Engineer: The target is an antibiotic biosynthesis monooxygenase from Pseudomonadota, or possibly one domain of it: MAIKFIVAVITAESGHADVVQKTLEAAVPVVRQEPGCLQYELHHDQSKPGRFVMVEQWQDAEALKLHSEAPAFRQLSGVLNGRASLDILDLAKIV

The starting binder is a nanobody: QVQLVESGGGLVQAGGSLRLSCAASGYISSISTMGWYRQAPGKERELVAGIGGSGSSTYYADSVKGRFTISRDNAKNTVYLQMNSLKPEDTAVYYCAAKDYSSSRYTYWGQGTQVTVSS

Predicted starting complex, target first:
């Protein structure tokens, strides 16, 4: 099955950047241990305070589905709700 | 340094079963998630099954769901792959793999064990 390449852009609302960043940081080691996770790396946008980017690779669509159902993702989603916007890029590798 | 050693491979007729074992030794506190990859001749290595450190989180490739079961015994630092209803298409070298605690990538690898399923 084809590897899933994901970029998630997380933009914290005013006043929430610190809690959003800490929540994302706490999720990283847990998500990395999901058996189908192949990459999970958190970045901040140096030109836009409070904007974060998660660069992700997943074994296949099943691995990504299992991630969306996992406790770590549910906890992360709960904290981000009302504190950040999320824009998911589901990518096909060209080169 | 972590060492992974597979055992349990062999020749089996289609419809048969095998149980693979992977014993981990060395600095095993540096690993958590483990899995089984396989590589058939002329194909890329693929993740067949994976299991989280506690044993409660699992992943299976579609081609093996319902036939293969991954489990672990943390007291023995050993991961198992029970392979039932084997098909000739399951013929491959099976590799035990483990993730470093801080990494999403499978970075530790065993030497592999051959599984051959005859029709």

Where do they meet?

Analyst: Mainly at the target's R32 through Q39, running from a helix through a loop into a strand. The binder's CDR3 and CDR1 hydrogen-bond there, largely to backbone atoms. Its CDR2 and framework reach a second patch, the target's Q59 through L66. Numbering is sequential along each chain, not an antibody scheme. Every structure and outcome here is a computed prediction, with nothing measured experimentally.

Engineer: What does T33H do in the binder's CDR1?

Analyst: It is predicted to destabilize the complex severely. The threonine hydrogen-bonds to both the side chain and backbone of the target's Q33 and rests against P35. With histidine, no reliable pose emerges. A bulky ring probably cannot reproduce that short-range bonding.

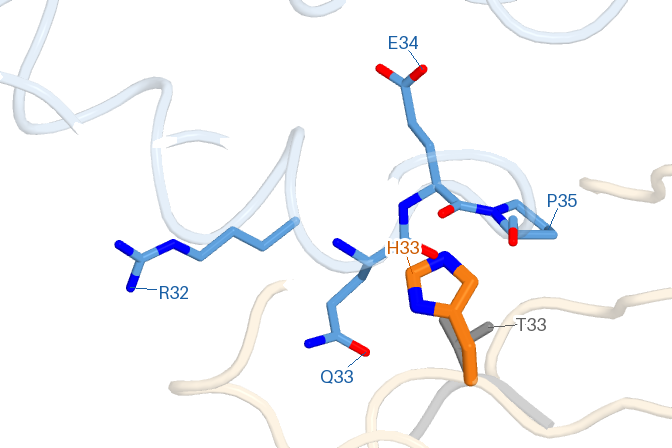
T33H laid on the earlier pose near Q33 and P35, with the old side chain gray, the new orange and target residues blue. The close-ups each come from a single predicted structure, whose polar contacts are dashed; only those that persist from model to model count as bonds in the text.

Engineer: And S103G, in CDR3?

Analyst: The modelled interface improves, making this the running best. Serine and glycine both bond to the target's Q33 through their backbone, so the contacts don't explain the gain. Glycine may let the loop bend more comfortably.

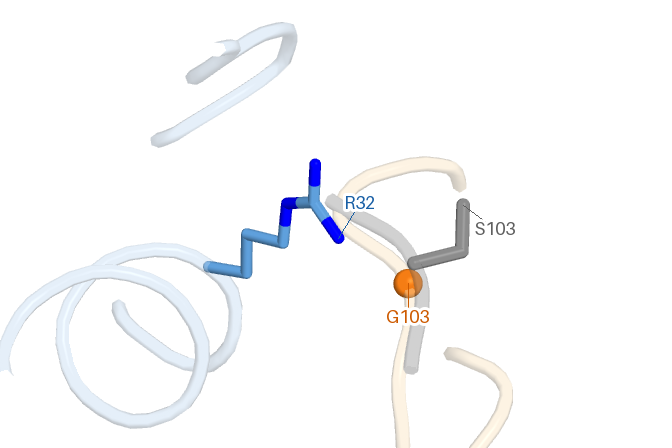
S103G beside the target's R32.

Engineer: What about S57A, G103T, S104Q and Y106F together?

Analyst: The modelled interface deteriorates sharply, leaving no dependable pose. In the running best, CDR2's S57 only grazes the target's P35, while CDR3's G103, S104 and Y106 bond to Q33, L38 and P35 respectively. The mutations add bulk at 103 and 104 and remove hydroxyls, but their effects cannot be separated.

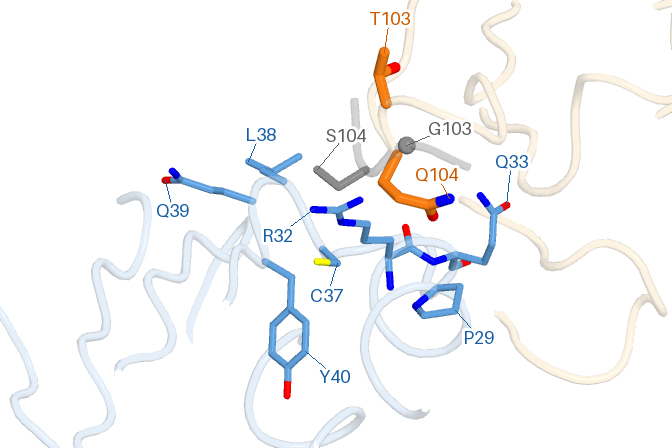
S104Q and G103T laid on the earlier pose near R32, Q33, L38 and Q39.

Engineer: How do S32N, G50W, D100T and Y106W fare?

Analyst: They are predicted to destabilize the complex greatly, and the binder cannot be placed with confidence. Originally, S32 and G50 brush the target's Q33 and P35, while D100 and Y106 bond to those same residues. The tryptophans could crowd P35, though any of these mutations might contribute.

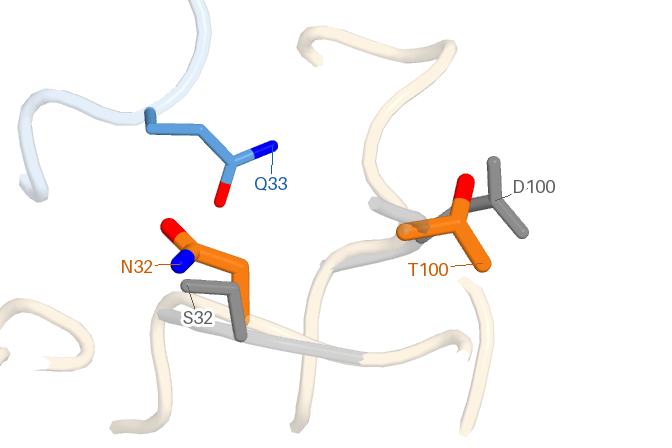
S32N and D100T laid on the earlier pose near Q33.

Engineer: What happens with R105G in CDR3?

Analyst: The modelled interface deteriorates badly, with no trustworthy pose. The arginine hardly meets the target's L38, so its contacts don't account for this. It may support the loop's shape, which glycine would loosen.

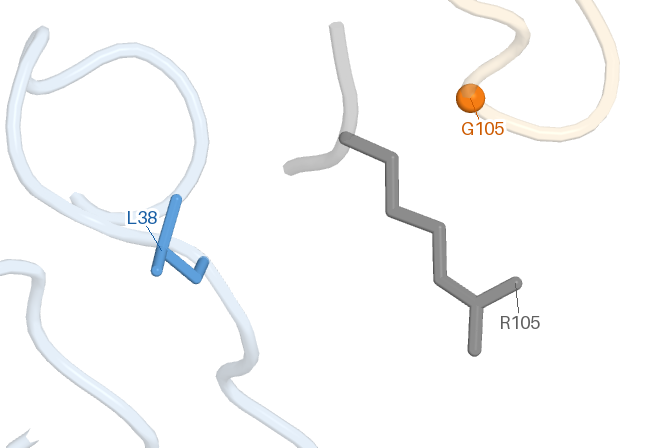
R105G laid on the earlier pose near L38.

Engineer: And G50A in CDR2?

Analyst: A large destabilization is predicted. Where glycine skims the target's P35, alanine presses against it, and the binder's S57 now does too. However, the binder's T33, Y59 and K99 lose their packing against Q33, L66 and P35 respectively. The added methyl seems to act as a wedge, gaining local contact at the expense of the wider fit.

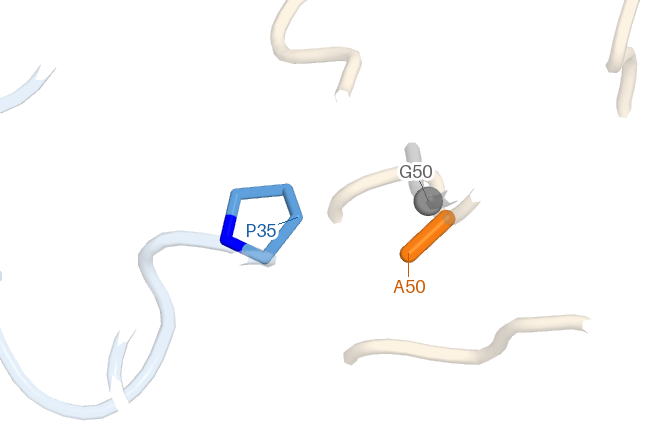
G50A beside the target's P35.

Engineer: Suppose T33M, G50V, S57Y and G103D come together?

Analyst: The modelled interface deteriorates steeply, and no credible pose remains. Methionine lacks the hydroxyl that T33 offers the target's Q33. Valine and tyrosine add bulk where there was only light contact with P35, and aspartate puts charge at a position whose backbone bonds to Q33. No single cause is isolated.

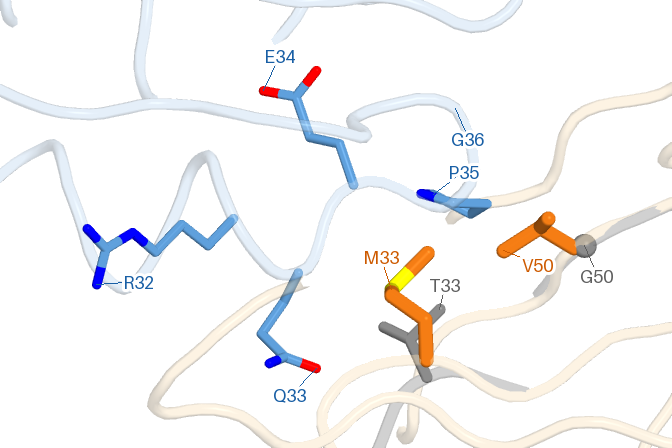
T33M and G50V laid on the earlier pose near Q33, E34 and P35.

Engineer: What does S102R do in CDR3?

Analyst: It is predicted to destabilize the complex strongly, leaving the pose unresolved. The serine's backbone bonds to the target's R32. Arginine has the same backbone, so that contact alone is no explanation. Its length or positive charge may disturb the loop's approach.

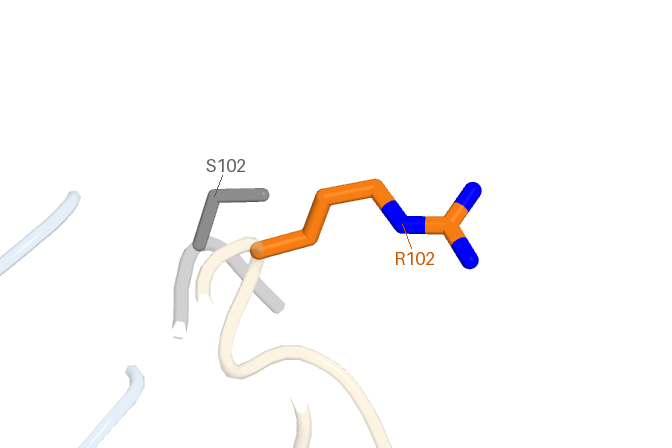
S102R laid on the earlier pose, with no target residue close enough to draw.

Engineer: How about T58I in CDR2?

Analyst: The modelled interface is essentially unchanged, so the running best keeps threonine. Either residue only brushes the target's L66, probably too lightly for the extra hydrophobicity to matter.

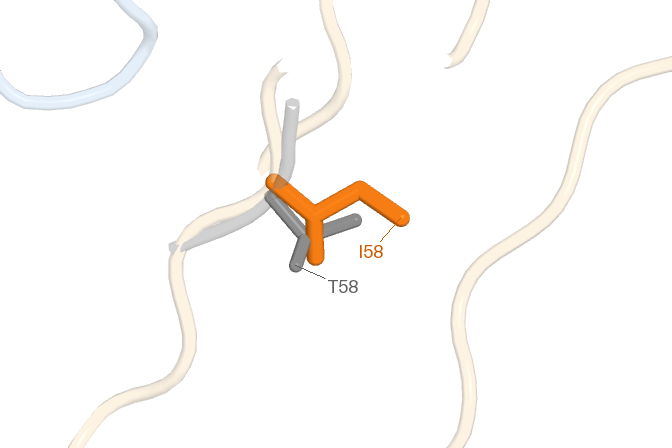
T58I, with no target residue close enough to draw.

Engineer: And Y106F alone?

Analyst: The modelled interface deteriorates. The binder's tyrosine bonds to the backbone of the target's P35 and lies against that residue, whereas phenylalanine scarcely touches it. The binder's Y59 also loses its packing on L66. The hydroxyl appears to hold the ring in place.

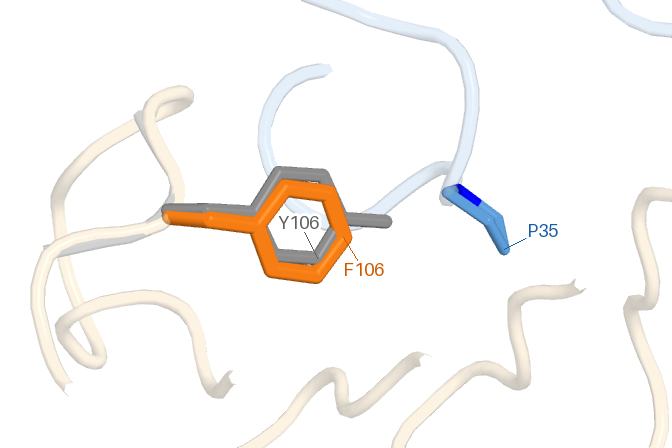
Y106F beside the target's P35.

Engineer: What comes of G103W?

Analyst: The prediction is a heavily destabilized complex, with no convincing pose. Glycine bonds to the target's Q33 through its backbone and takes up minimal space. Since it also outperforms serine, this position probably needs flexibility or clearance, and tryptophan offers neither.

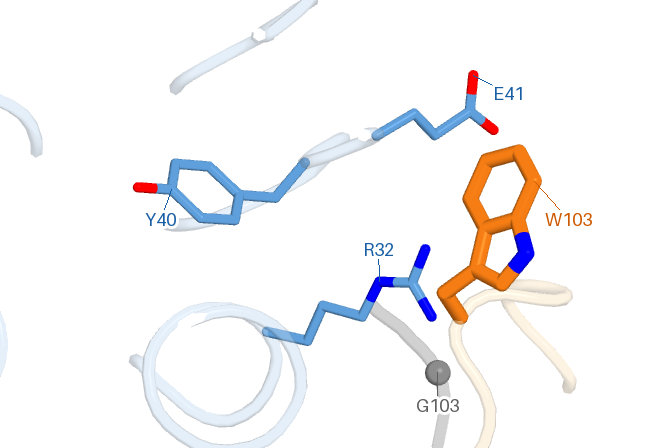
G103W laid on the earlier pose near R32, Y40 and E41.

Engineer: What about G50R, D100T, G103T and R105L?

Analyst: Together they are predicted to destabilize the complex drastically, and the pose becomes uncertain. Beforehand, D100 and G103 make backbone bonds to the target's Q33, while G50 and R105 lightly touch P35 and L38. Replacing either glycine fits the earlier signs of crowding, but blame cannot be assigned.

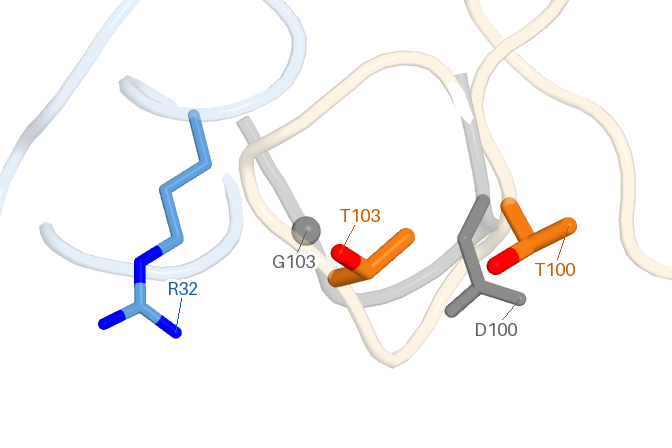
G103T and D100T laid on the earlier pose near R32.

Engineer: How does S32G fare in CDR1?

Analyst: It is predicted to stabilize the complex and joins S103G in the running best. Both residues just graze the target's Q33, and the binder's K99 and S104 actually lose packing against P35 and L38. The contacts don't explain the gain, though extra freedom next to the binder's T33 might.

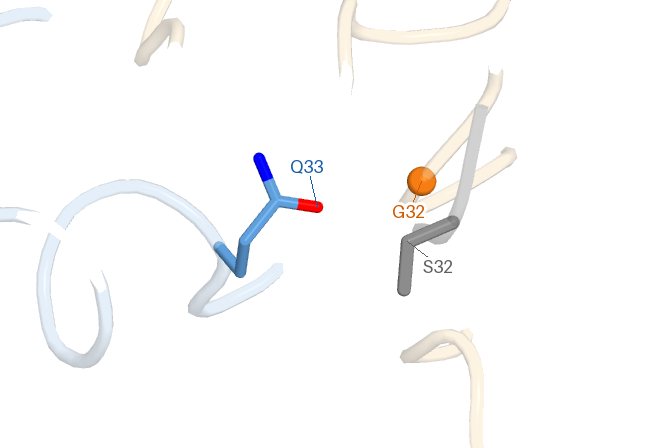
S32G beside the target's Q33.

Engineer: From there, what do G32N, G52R, T58N and S104T do?

Analyst: The modelled interface deteriorates greatly. N32 and CDR2's R52 turn glancing contacts into packing on the target's Q33 and E34, while N58 stays peripheral. T104 keeps the bond to L38 and packs more widely, and the binder's K99 regains P35. Yet G103 loses its bond to Q33, and Y106 its packing on L38. The added bulk may shift CDR3, though no one mutation is isolated.

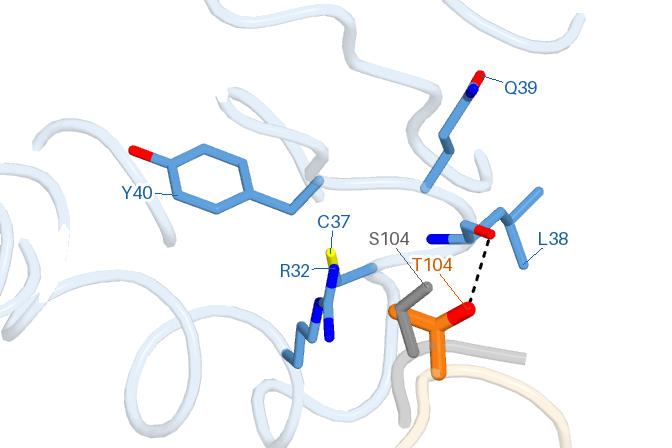
S104T near the target's R32, C37, L38 and Q39.

Engineer: And G32S, T33F, Y101R and S102T?

Analyst: A major destabilization is predicted, without a reliable pose. The set reverses S32G, removes T33's hydroxyl, and alters CDR3 residues whose backbones bond to the target's Q33 and R32. A ring at 33 recalls the histidine result, but the other mutations may matter too.

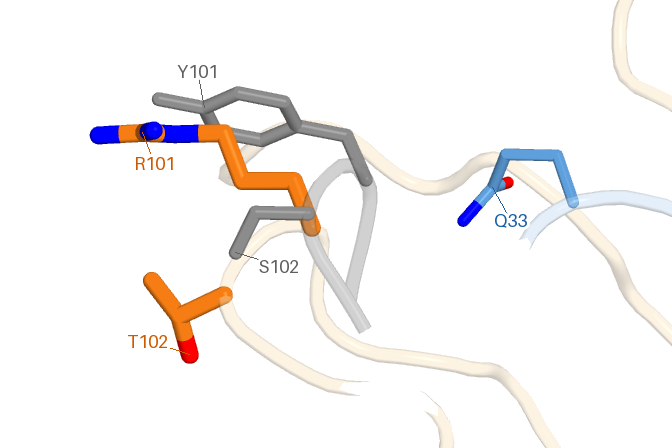
Y101R and S102T laid on the earlier pose near Q33.

Engineer: What about G52N, T58I, Y101L and S104A?

Analyst: The modelled interface improves, and all are carried into the running best. A104 gives up serine's bond to the target's L38 but now packs against C37 and L38 as well as R32 and Q39. L101 keeps the backbone bond to Q33, N52 and I58 touch only lightly, and the binder's K99 regains P35. A small nonpolar residue may suit 104, but the credit belongs to the set. T58I alone made no clear difference earlier.

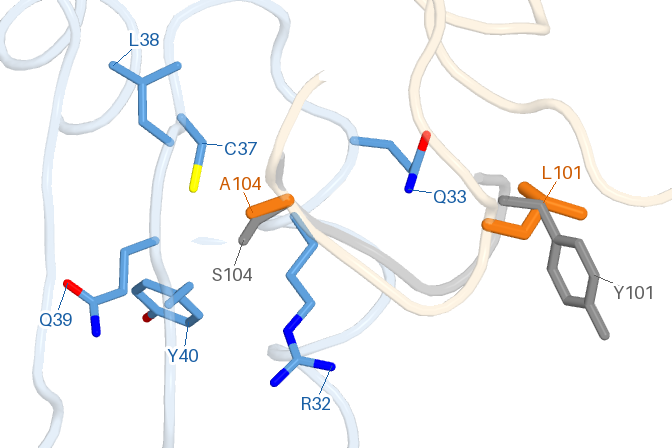
S104A and Y101L near the target's R32, Q33, C37 and L38.

Engineer: What does K99W do in CDR3?

Analyst: It is predicted to destabilize the complex profoundly, with no pose that can be trusted. The lysine bonds to the backbones of the target's R32, E34 and C37 and lies against P35. Its charged tip probably nests among carbonyl oxygens at the helix's end, which a rigid indole cannot imitate.

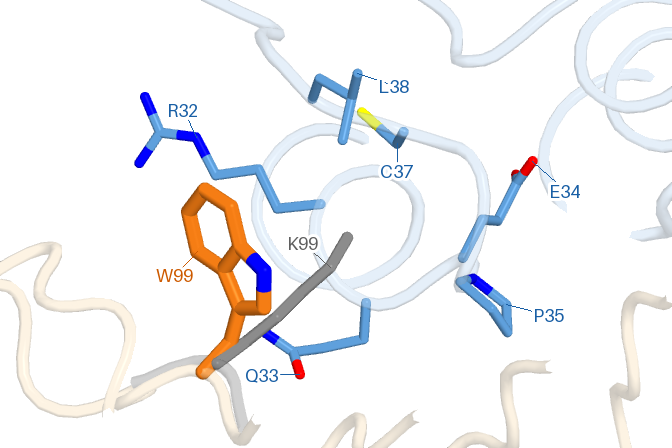
K99W laid on the earlier pose near R32, E34, P35 and C37.

Engineer: Which design comes out best overall?

Analyst: The one carrying S32G, G52N, T58I, Y101L, S103G and S104A. Its modelled interface is confident and far better than at the start: QVQLVESGGGLVQAGGSLRLSCAASGYISSIGTMGWYRQAPGKERELVAGINGSGSSIYYADSVKGRFTISRDNAKNTVYLQMNSLKPEDTAVYYCAAKDLSGARYTYWGQGTQVTVSS

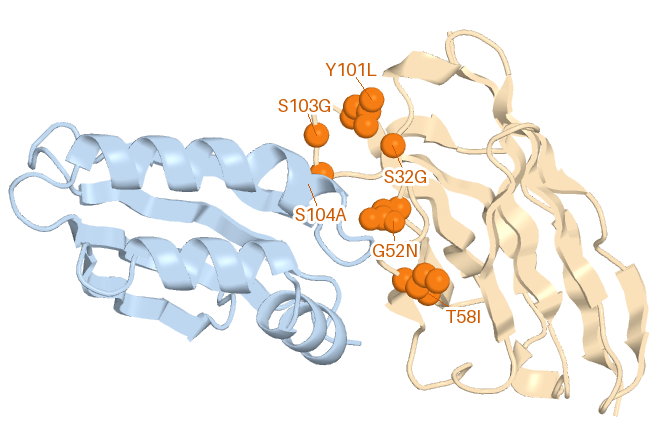
The final complex, target pale blue and binder pale orange, with side chains that differ from the start as orange spheres.

Engineer: So what does this target want from a binder?

Analyst: The predictions favor precise hydrogen bonding along the target's R32 to C37. On the binder, that means lysine at 99 for the backbone carbonyls, threonine at 33 for Q33, and tyrosine's hydroxyl at 106 for P35. The backbone of 100 through 103 should stay against R32 and Q33, with serine kept at 102 and arginine at 105. Glycine is favored at 32, 50 and 103, and alanine fits at 104.

At the second patch, the binder's L47 meets the target's Q59, Y59 bonds to D60, and K65 forms a salt bridge with E62, though no round tests them. The predictions disfavor bulk at 33, 99, 102 and 103, and even a methyl at 50, where added contact comes with losses elsewhere.